The target is an ArsR family transcriptional regulator from Desulfovibrionaceae: MHLMEQLAERLKGLSDPTRLRLLALLDCGELCICDLMEALSLPQSKVSRHMSFLKKSGWVTSHRKGKWVYYTLADPDDQLQVAILTTLREYLPNLAVGAEDHERLKQYLKIKNADSCG

The starting design is a 66-residue minibinder: MESPYEKMRRYVEEGYGSGDPSDRQYALQQVQYYEDYVSVDEIMEIYDLMERFDEEEEERRRRRNQ

Backbone model:
């Protein structure tokens, strides 16, 4: 695949408001599907679709801990990807929707100790 | 022998579509395991199917709450 085409495909992963919100949440650290579902108030299938898109476009990675899959921001592998992630991580928390998402996540994580995800 | 796509589809139809929370969880875990072995188009078809089941469950919930 040509380098310019690779960059275009990677950027398509970011061309969605929901995927930008998911990236902003992952700045907090690793999260599972249940965490993301609660933070965004979205059903499992929609969150999973977006996470798959972000993973295939190189923005997130996943790992299995027992029965659960956890997601983190991918380690960027070139200077452009580093610059884009740095800018997004600084900018997105300043948006009202991003701040609201983080607040919902914080509240859910407090309650999660009461056996919510499994 | 089932391909990775065929396995994922079967898990979704039989497990995710059952509506049981444990079955749905297990089906998701299998979809996540196999998604690296399929094309983007194939995994999006799997998520289309899952979304239809979620929409059906949401409609049932709304009717019960009315």
């Amino acid at each position: 695949m040509h380098l310019m085409e690779q960059l275009a495909e990677r950027l398509k992963g970011l061309s969605d408001p929901t995927r930008l919100r998911l990236l902003a949440l992952l700045d907090c650290g690793e999260l599972c599907i249940c965490d993301l579902m609660e933070a965004l108030s979205l059903p499992q299938s929609k969150v999973s679709r977006h996470m798959s898109f972000l993973k295939k476009s190189g923005w997130v990675t996943s790992h299995r801990k027992g029965k659960w899959v956890y997601y983190t921001l991918a380690d960027p592998d070139d200077q452009l990807q580093v610059a884009i992630l740095t800018t997004l991580r600084e900018y997105l928390p300043n948006l009202a929707v991003g701040a609201e998402d983080h607040e919902r996540l914080k509240q859910y994580l407090k309650i999660k100790n009461a056996d919510s995800c499994g | 022998m089932e391909s990775p796509y065929e396995k994922m589809r079967r898990y979704v139809e039989e497990g995710y579509g059952s509506g049981d929370p444990s079955d749905r969880q297990y089906a998701l875990q299998q979809v996540q395991y196999y998604e690296d072995y399929v094309s983007v188009d194939e995994i999006m078809e799997i998520y289309d199917l899952m979304e239809r089941f979620d929409e059906e469950e949401e409609e049932r919930r709304r009717r019960r709450n009315q």

The site centers on a target helix running from Gln44 to Lys56. It is rich in positive charge (Lys46, Arg49, Lys55 and Lys56), with serines and the aromatic Phe53 in between, and neighboring strands contribute Arg64, Trp68, Val69 and Tyr71. The binder meets this surface with its second and third helices and the loop joining them. All structures and binding effects described here, however plausible, are computed predictions and have not been measured.

The first design carries V40L, at the start of the binder's third helix, and predicted binding is greatly improved. Valine rests only against the target's Lys56, whereas the longer leucine also reaches Phe53, probably covering that nonpolar patch more fully. Nearby, binder Tyr47 gains a hydrogen bond to target Ser52, although binder Gln32 loses one to target Tyr71. Leu40 is carried forward.

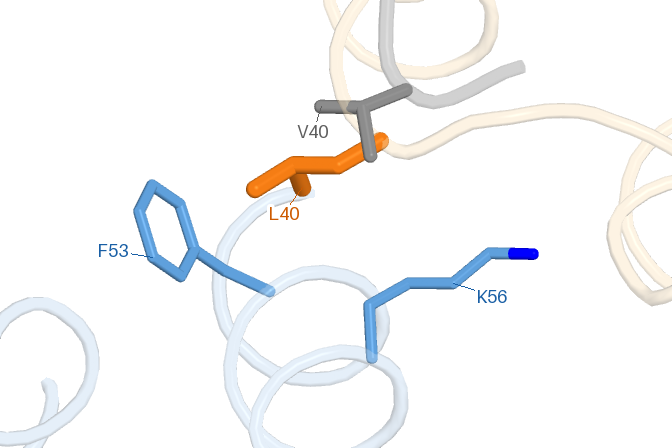
V40L is shown with the old side chain in gray, the new one in orange, and target Phe53 and Lys56 in blue. Each close-up shows one of several predicted models, with close polar atoms joined by dashes; the text follows the consensus of the predictions, so the two can differ.

Adding D36K and S39K in the binder's loop gives a design far inferior by the score to the best design so far. Asp36 forms a salt bridge with target Lys55; its replacement only grazes target Lys56, and the lysine at 39 finds no lasting partner. Repulsion from this basic site is a likely cause, though the mutations are not tested separately.

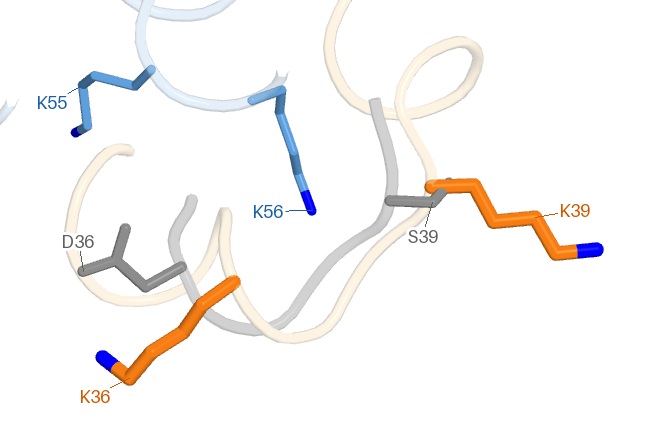
D36K and S39K are shown with target Lys55 and Lys56.

With D23R, in the second helix, predicted binding is essentially unchanged. Neither aspartate nor arginine keeps contact with the target, which may be why the charge reversal is tolerated. The best design so far retains Asp23.

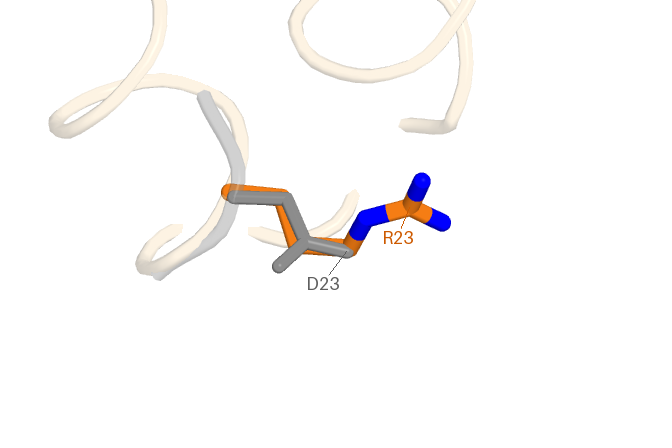
D23R is shown with no target residue near enough to draw.

L40F puts an aromatic ring at the start of the third helix, and the modelled interface deteriorates. Phenylalanine still meets target Phe53 and Lys56 and adds Ser52, but the backbones of binder Glu35 and Val38 lose their hydrogen bonds to target Lys56. The ring may be too bulky to let the adjoining loop settle.

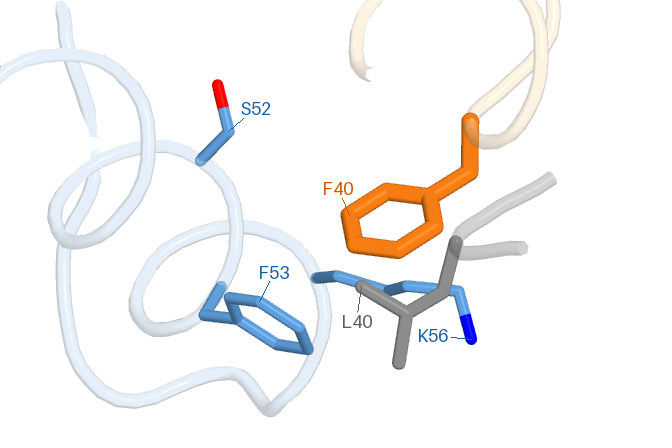
L40F is shown with target Ser52, Phe53 and Lys56.

The next design, G17A in the first helix, is inferior by the score. Neither residue has a steady contact with the target, so the contacts do not explain the loss.

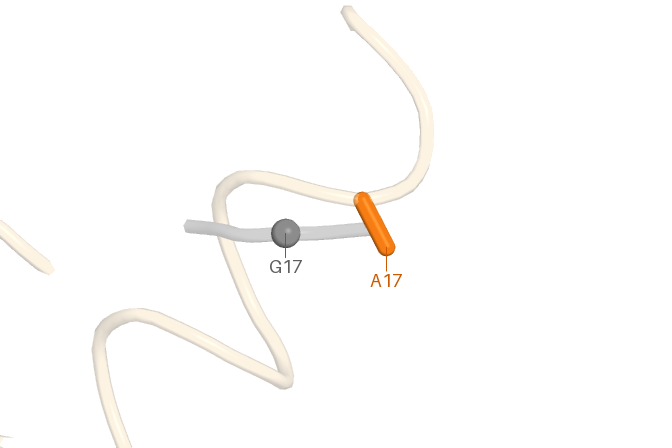
G17A is shown with no target residue within drawing range.

Under L40Q, predicted binding is sharply reduced. Glutamine stays against target Lys56 but gives up Phe53, and the backbone hydrogen bonds from binder Glu35 and Val38 to target Lys56 disappear. Since glutamine is close to leucine in size, the position seems to need nonpolar character as well as reach.

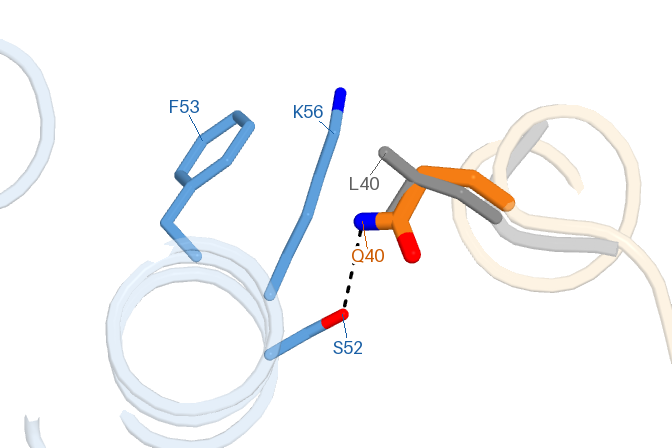
L40Q is shown with target Ser52, Phe53 and Lys56, the old binder laid onto the new pose.

Pairing V38I in the loop with L40S makes the modelled interface deteriorate badly. Position 38 loses its backbone hydrogen bond to target Lys56, while the small, polar serine leaves target Phe53 and only brushes Lys56. Either loss could account for the result.

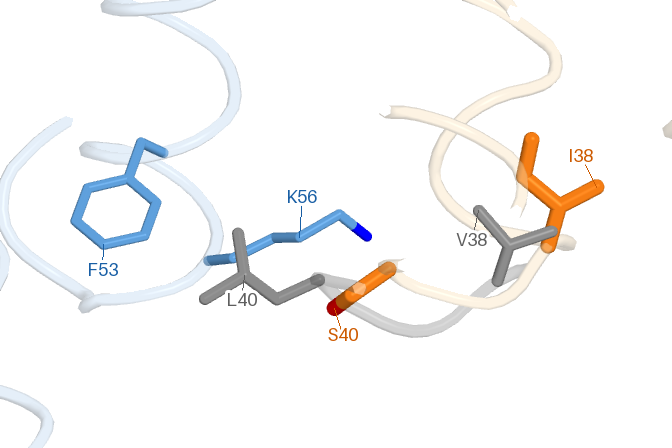
V38I and L40S are shown with target Phe53 and Lys56.

M50V, midway along the third helix, is about level by the score with the best design so far. Methionine and valine both just skim target Ser45, suggesting a peripheral position. The hydrogen bond from binder Tyr47 to target Ser52 is lost at no evident cost. The mutation is not kept.

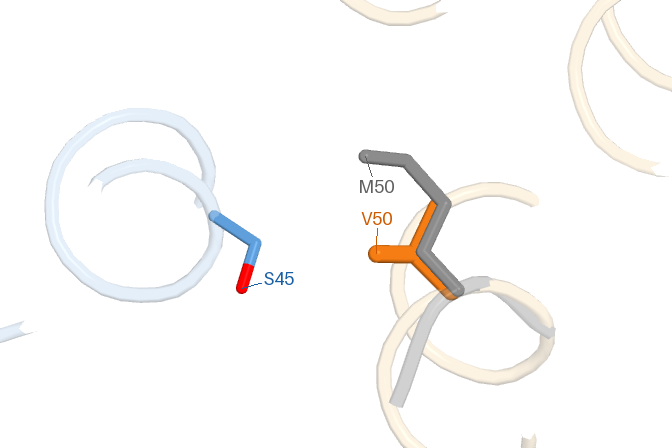
M50V is shown beside target Ser45.

L40K places a positive charge at the start of the third helix, and predicted binding is greatly reduced. Lysine makes only glancing contact with target Phe53. Binder Glu35 loses its salt bridge to target Lys55, and the backbone hydrogen bonds to target Lys56 go too. A cation presumably fits poorly on a nonpolar patch edged by lysines.

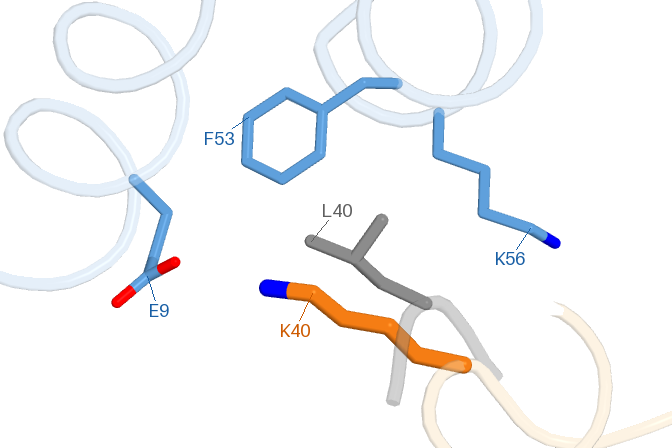
L40K is shown with target Glu9, Phe53 and Lys56.

A design combining E35T, at the end of the second helix, with L40E is far inferior by the score. It removes both the glutamate that engages target Ser52 and Lys55 and the leucine that covers target Phe53. The binder cannot be placed reliably in this model, so its new contacts are unknown.

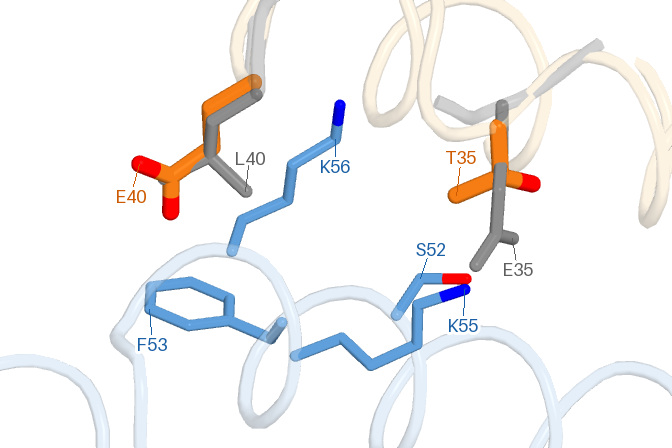
E35T and L40E are shown with target Ser52, Phe53, Lys55 and Lys56, the variant laid onto the earlier design's pose.

Y33W and I43Y enlarge side chains in the second and third helices, and predicted binding is much reduced. Beforehand, binder Tyr33 lightly touches target Arg64, and binder Ile43 does the same to target Ser52 and Lys56. Crowding is possible, but the new binding position is too uncertain to interpret.

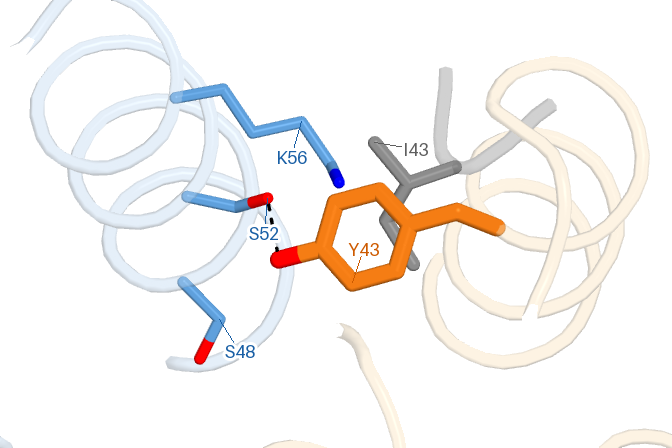
I43Y is shown with target Ser48, Ser52 and Lys56.

With L40E alone, the modelled interface deteriorates severely. Glutamate scarcely reaches target Phe53, and binder Glu35 and Asp36 both lose their salt bridges to target Lys55. Although the site is basic overall, an acid here apparently cannot replace leucine's nonpolar contact.

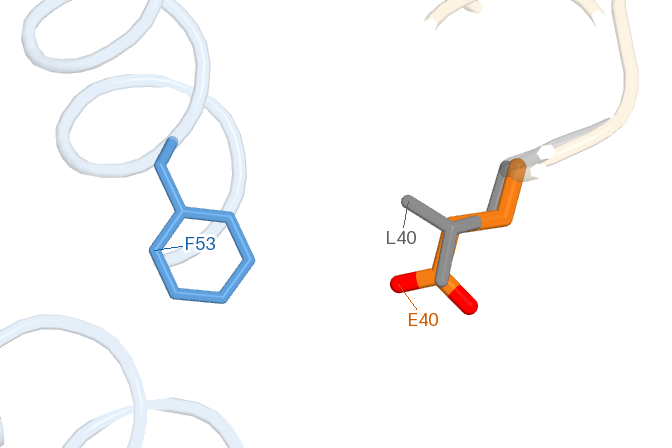
L40E is shown with target Phe53, the old binder laid onto the new pose.

E35H, at the end of the second helix, is far inferior by the score. Histidine preserves the hydrogen bond to target Ser52 and the backbone hydrogen bond to target Lys56, and lies against both residues and Lys55. What it lacks is glutamate's salt bridge to target Lys55, which suggests that charge matters more here than added surface contact.

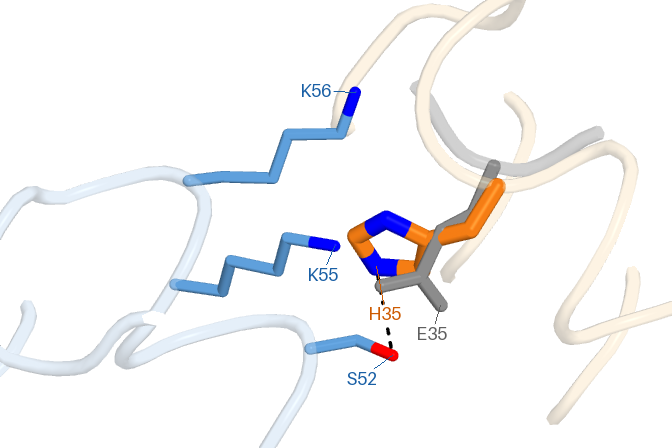
E35H is shown with target Ser52, Lys55 and Lys56.

When Y33L in the second helix accompanies D36M in the loop, predicted binding is reduced. Position 33 loses its faint contact with target Arg64, and methionine trades the salt bridge to target Lys55 for a light touch on Lys56. Both designs that replace binder Asp36 fare worse, consistent with a useful acid, but each carries a second mutation.

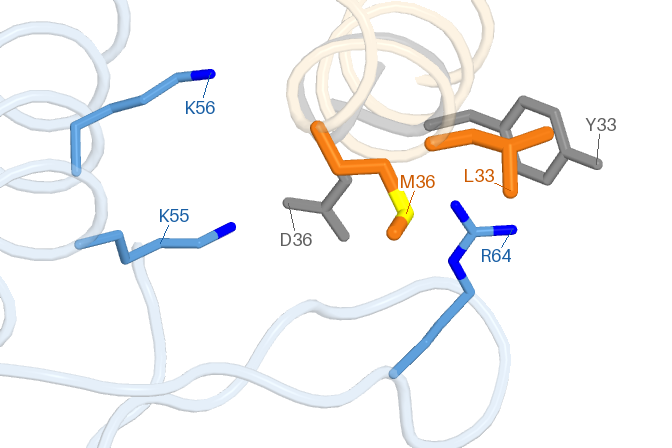
Y33L and D36M are shown with target Lys55, Lys56 and Arg64.

I43V and Y47R, both in the third helix, cause a large deterioration in the modelled interface. Valine settles against target Lys56. Arginine keeps tyrosine's hydrogen bond to target Ser52 and its contact with Arg49, but no longer lies on Ser48. Losing the ring and setting a positive charge beside target Arg49 may both hurt, though the valine's share is unknown.

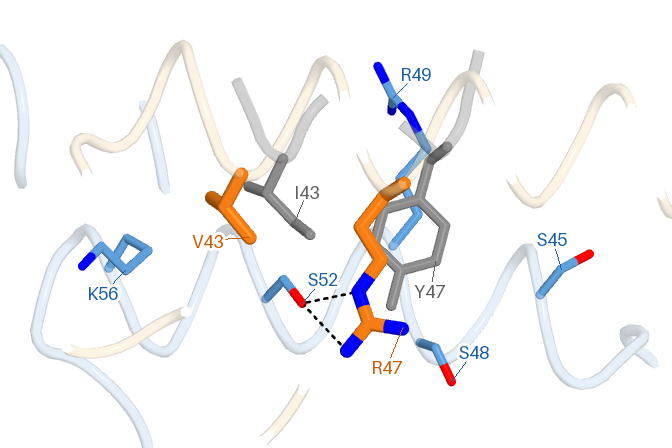
I43V and Y47R are shown with target Ser48, Arg49, Ser52 and Lys56.

The design with Y33R in the second helix and E51N in the third is inferior by the score. Binder Glu51 forms salt bridges with target Lys46 and Arg49, while the shorter, neutral asparagine only grazes target Ser45 and Lys46. The new arginine has no stable target contact. Lost charge pairing is a plausible cause, though it is not isolated.

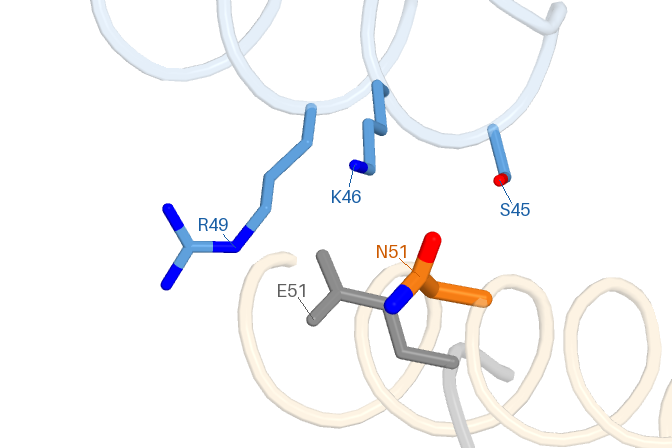
E51N is shown with target Ser45, Lys46 and Arg49.

I43T and Y47N bring smaller polar residues into the third helix, and predicted binding is strongly reduced. Threonine, like isoleucine, hardly contacts the target. Asparagine hydrogen bonds to target Ser48, Ser52 and the Arg49 backbone, while binder Asp36 loses its salt bridge to target Lys55. The added hydrogen bonds seem unable to offset that loss and the smaller nonpolar surface.

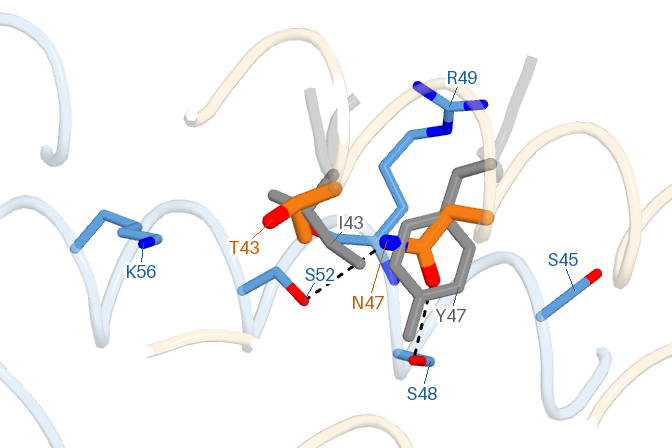
I43T and Y47N are shown with target Ser48, Arg49, Ser52 and Lys56.

With D23R and L28F together in the second helix, the modelled interface improves. Binder Arg23 again makes no lasting target contact. Leucine at 28 rests on target Gln44, and phenylalanine extends across both Gln44 and Ser45. Because D23R alone makes little difference, the broader ring is the likely source of the gain. Both mutations are kept.

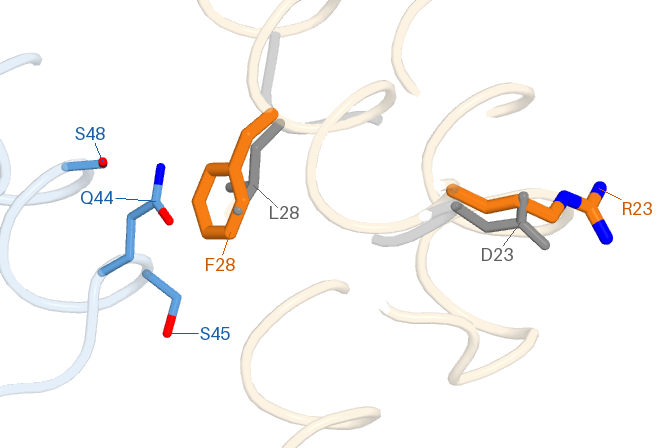
D23R and L28F are shown with target Gln44, Ser45 and Ser48.

The best design overall carries D23R, L28F and V40L. It is far superior to the starting design by the score, and its interface is predicted with confidence.

Its sequence is: MESPYEKMRRYVEEGYGSGDPSRRQYAFQQVQYYEDYVSLDEIMEIYDLMERFDEEEEERRRRRNQ

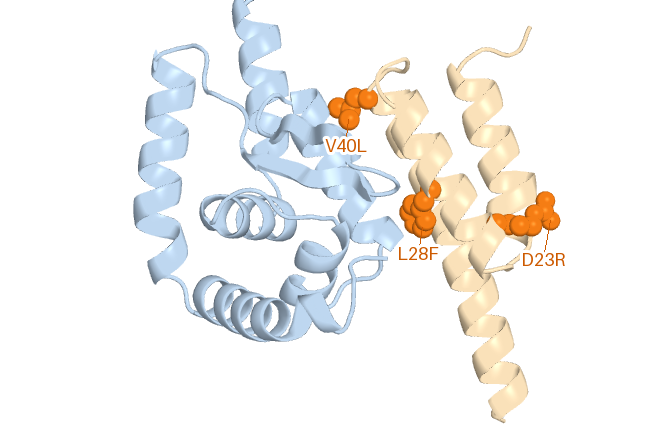
The final complex is shown with the target in pale blue, the binder in pale orange, and side chains that differ from the start as orange spheres.

Against this target, the predictions favor a binder that combines well-fitted nonpolar contacts with acids facing the basic residues. The clearest preference is at binder position 40, where leucine spans target Phe53 and Lys56. Valine appears too short and phenylalanine too bulky, and every polar or charged replacement comes with much weaker predicted binding. Aromatic rings appear to suit binder position 28, over target Gln44 and Ser45, and position 47, where tyrosine lies on target Ser48 and Arg49 and hydrogen bonds to Ser52. The evidence for Tyr47 comes only from paired mutations.

Among the binder's acids, Glu35 facing target Lys55 has the most direct support. Paired mutations also argue for keeping Asp36 near target Lys55 and Glu51 near target Lys46 and Arg49. The backbones of binder Glu35 and Val38 hold target Lys56 in the favored models. Other contacts are present but untested: binder Gln32 with target Val69, Met44 with target Arg49 and Phe53, Asp48 with target Arg49, and Asp54 with target Ser45.

Binder positions 23 and 50 tolerate the substitutions tried, while Gly17 is preferred to alanine for reasons the contacts do not reveal. The predictions advise against polar residues at position 40, removing the acids that pair with the target's lysines and arginine, and adding positive charge where the binder faces the basic helix.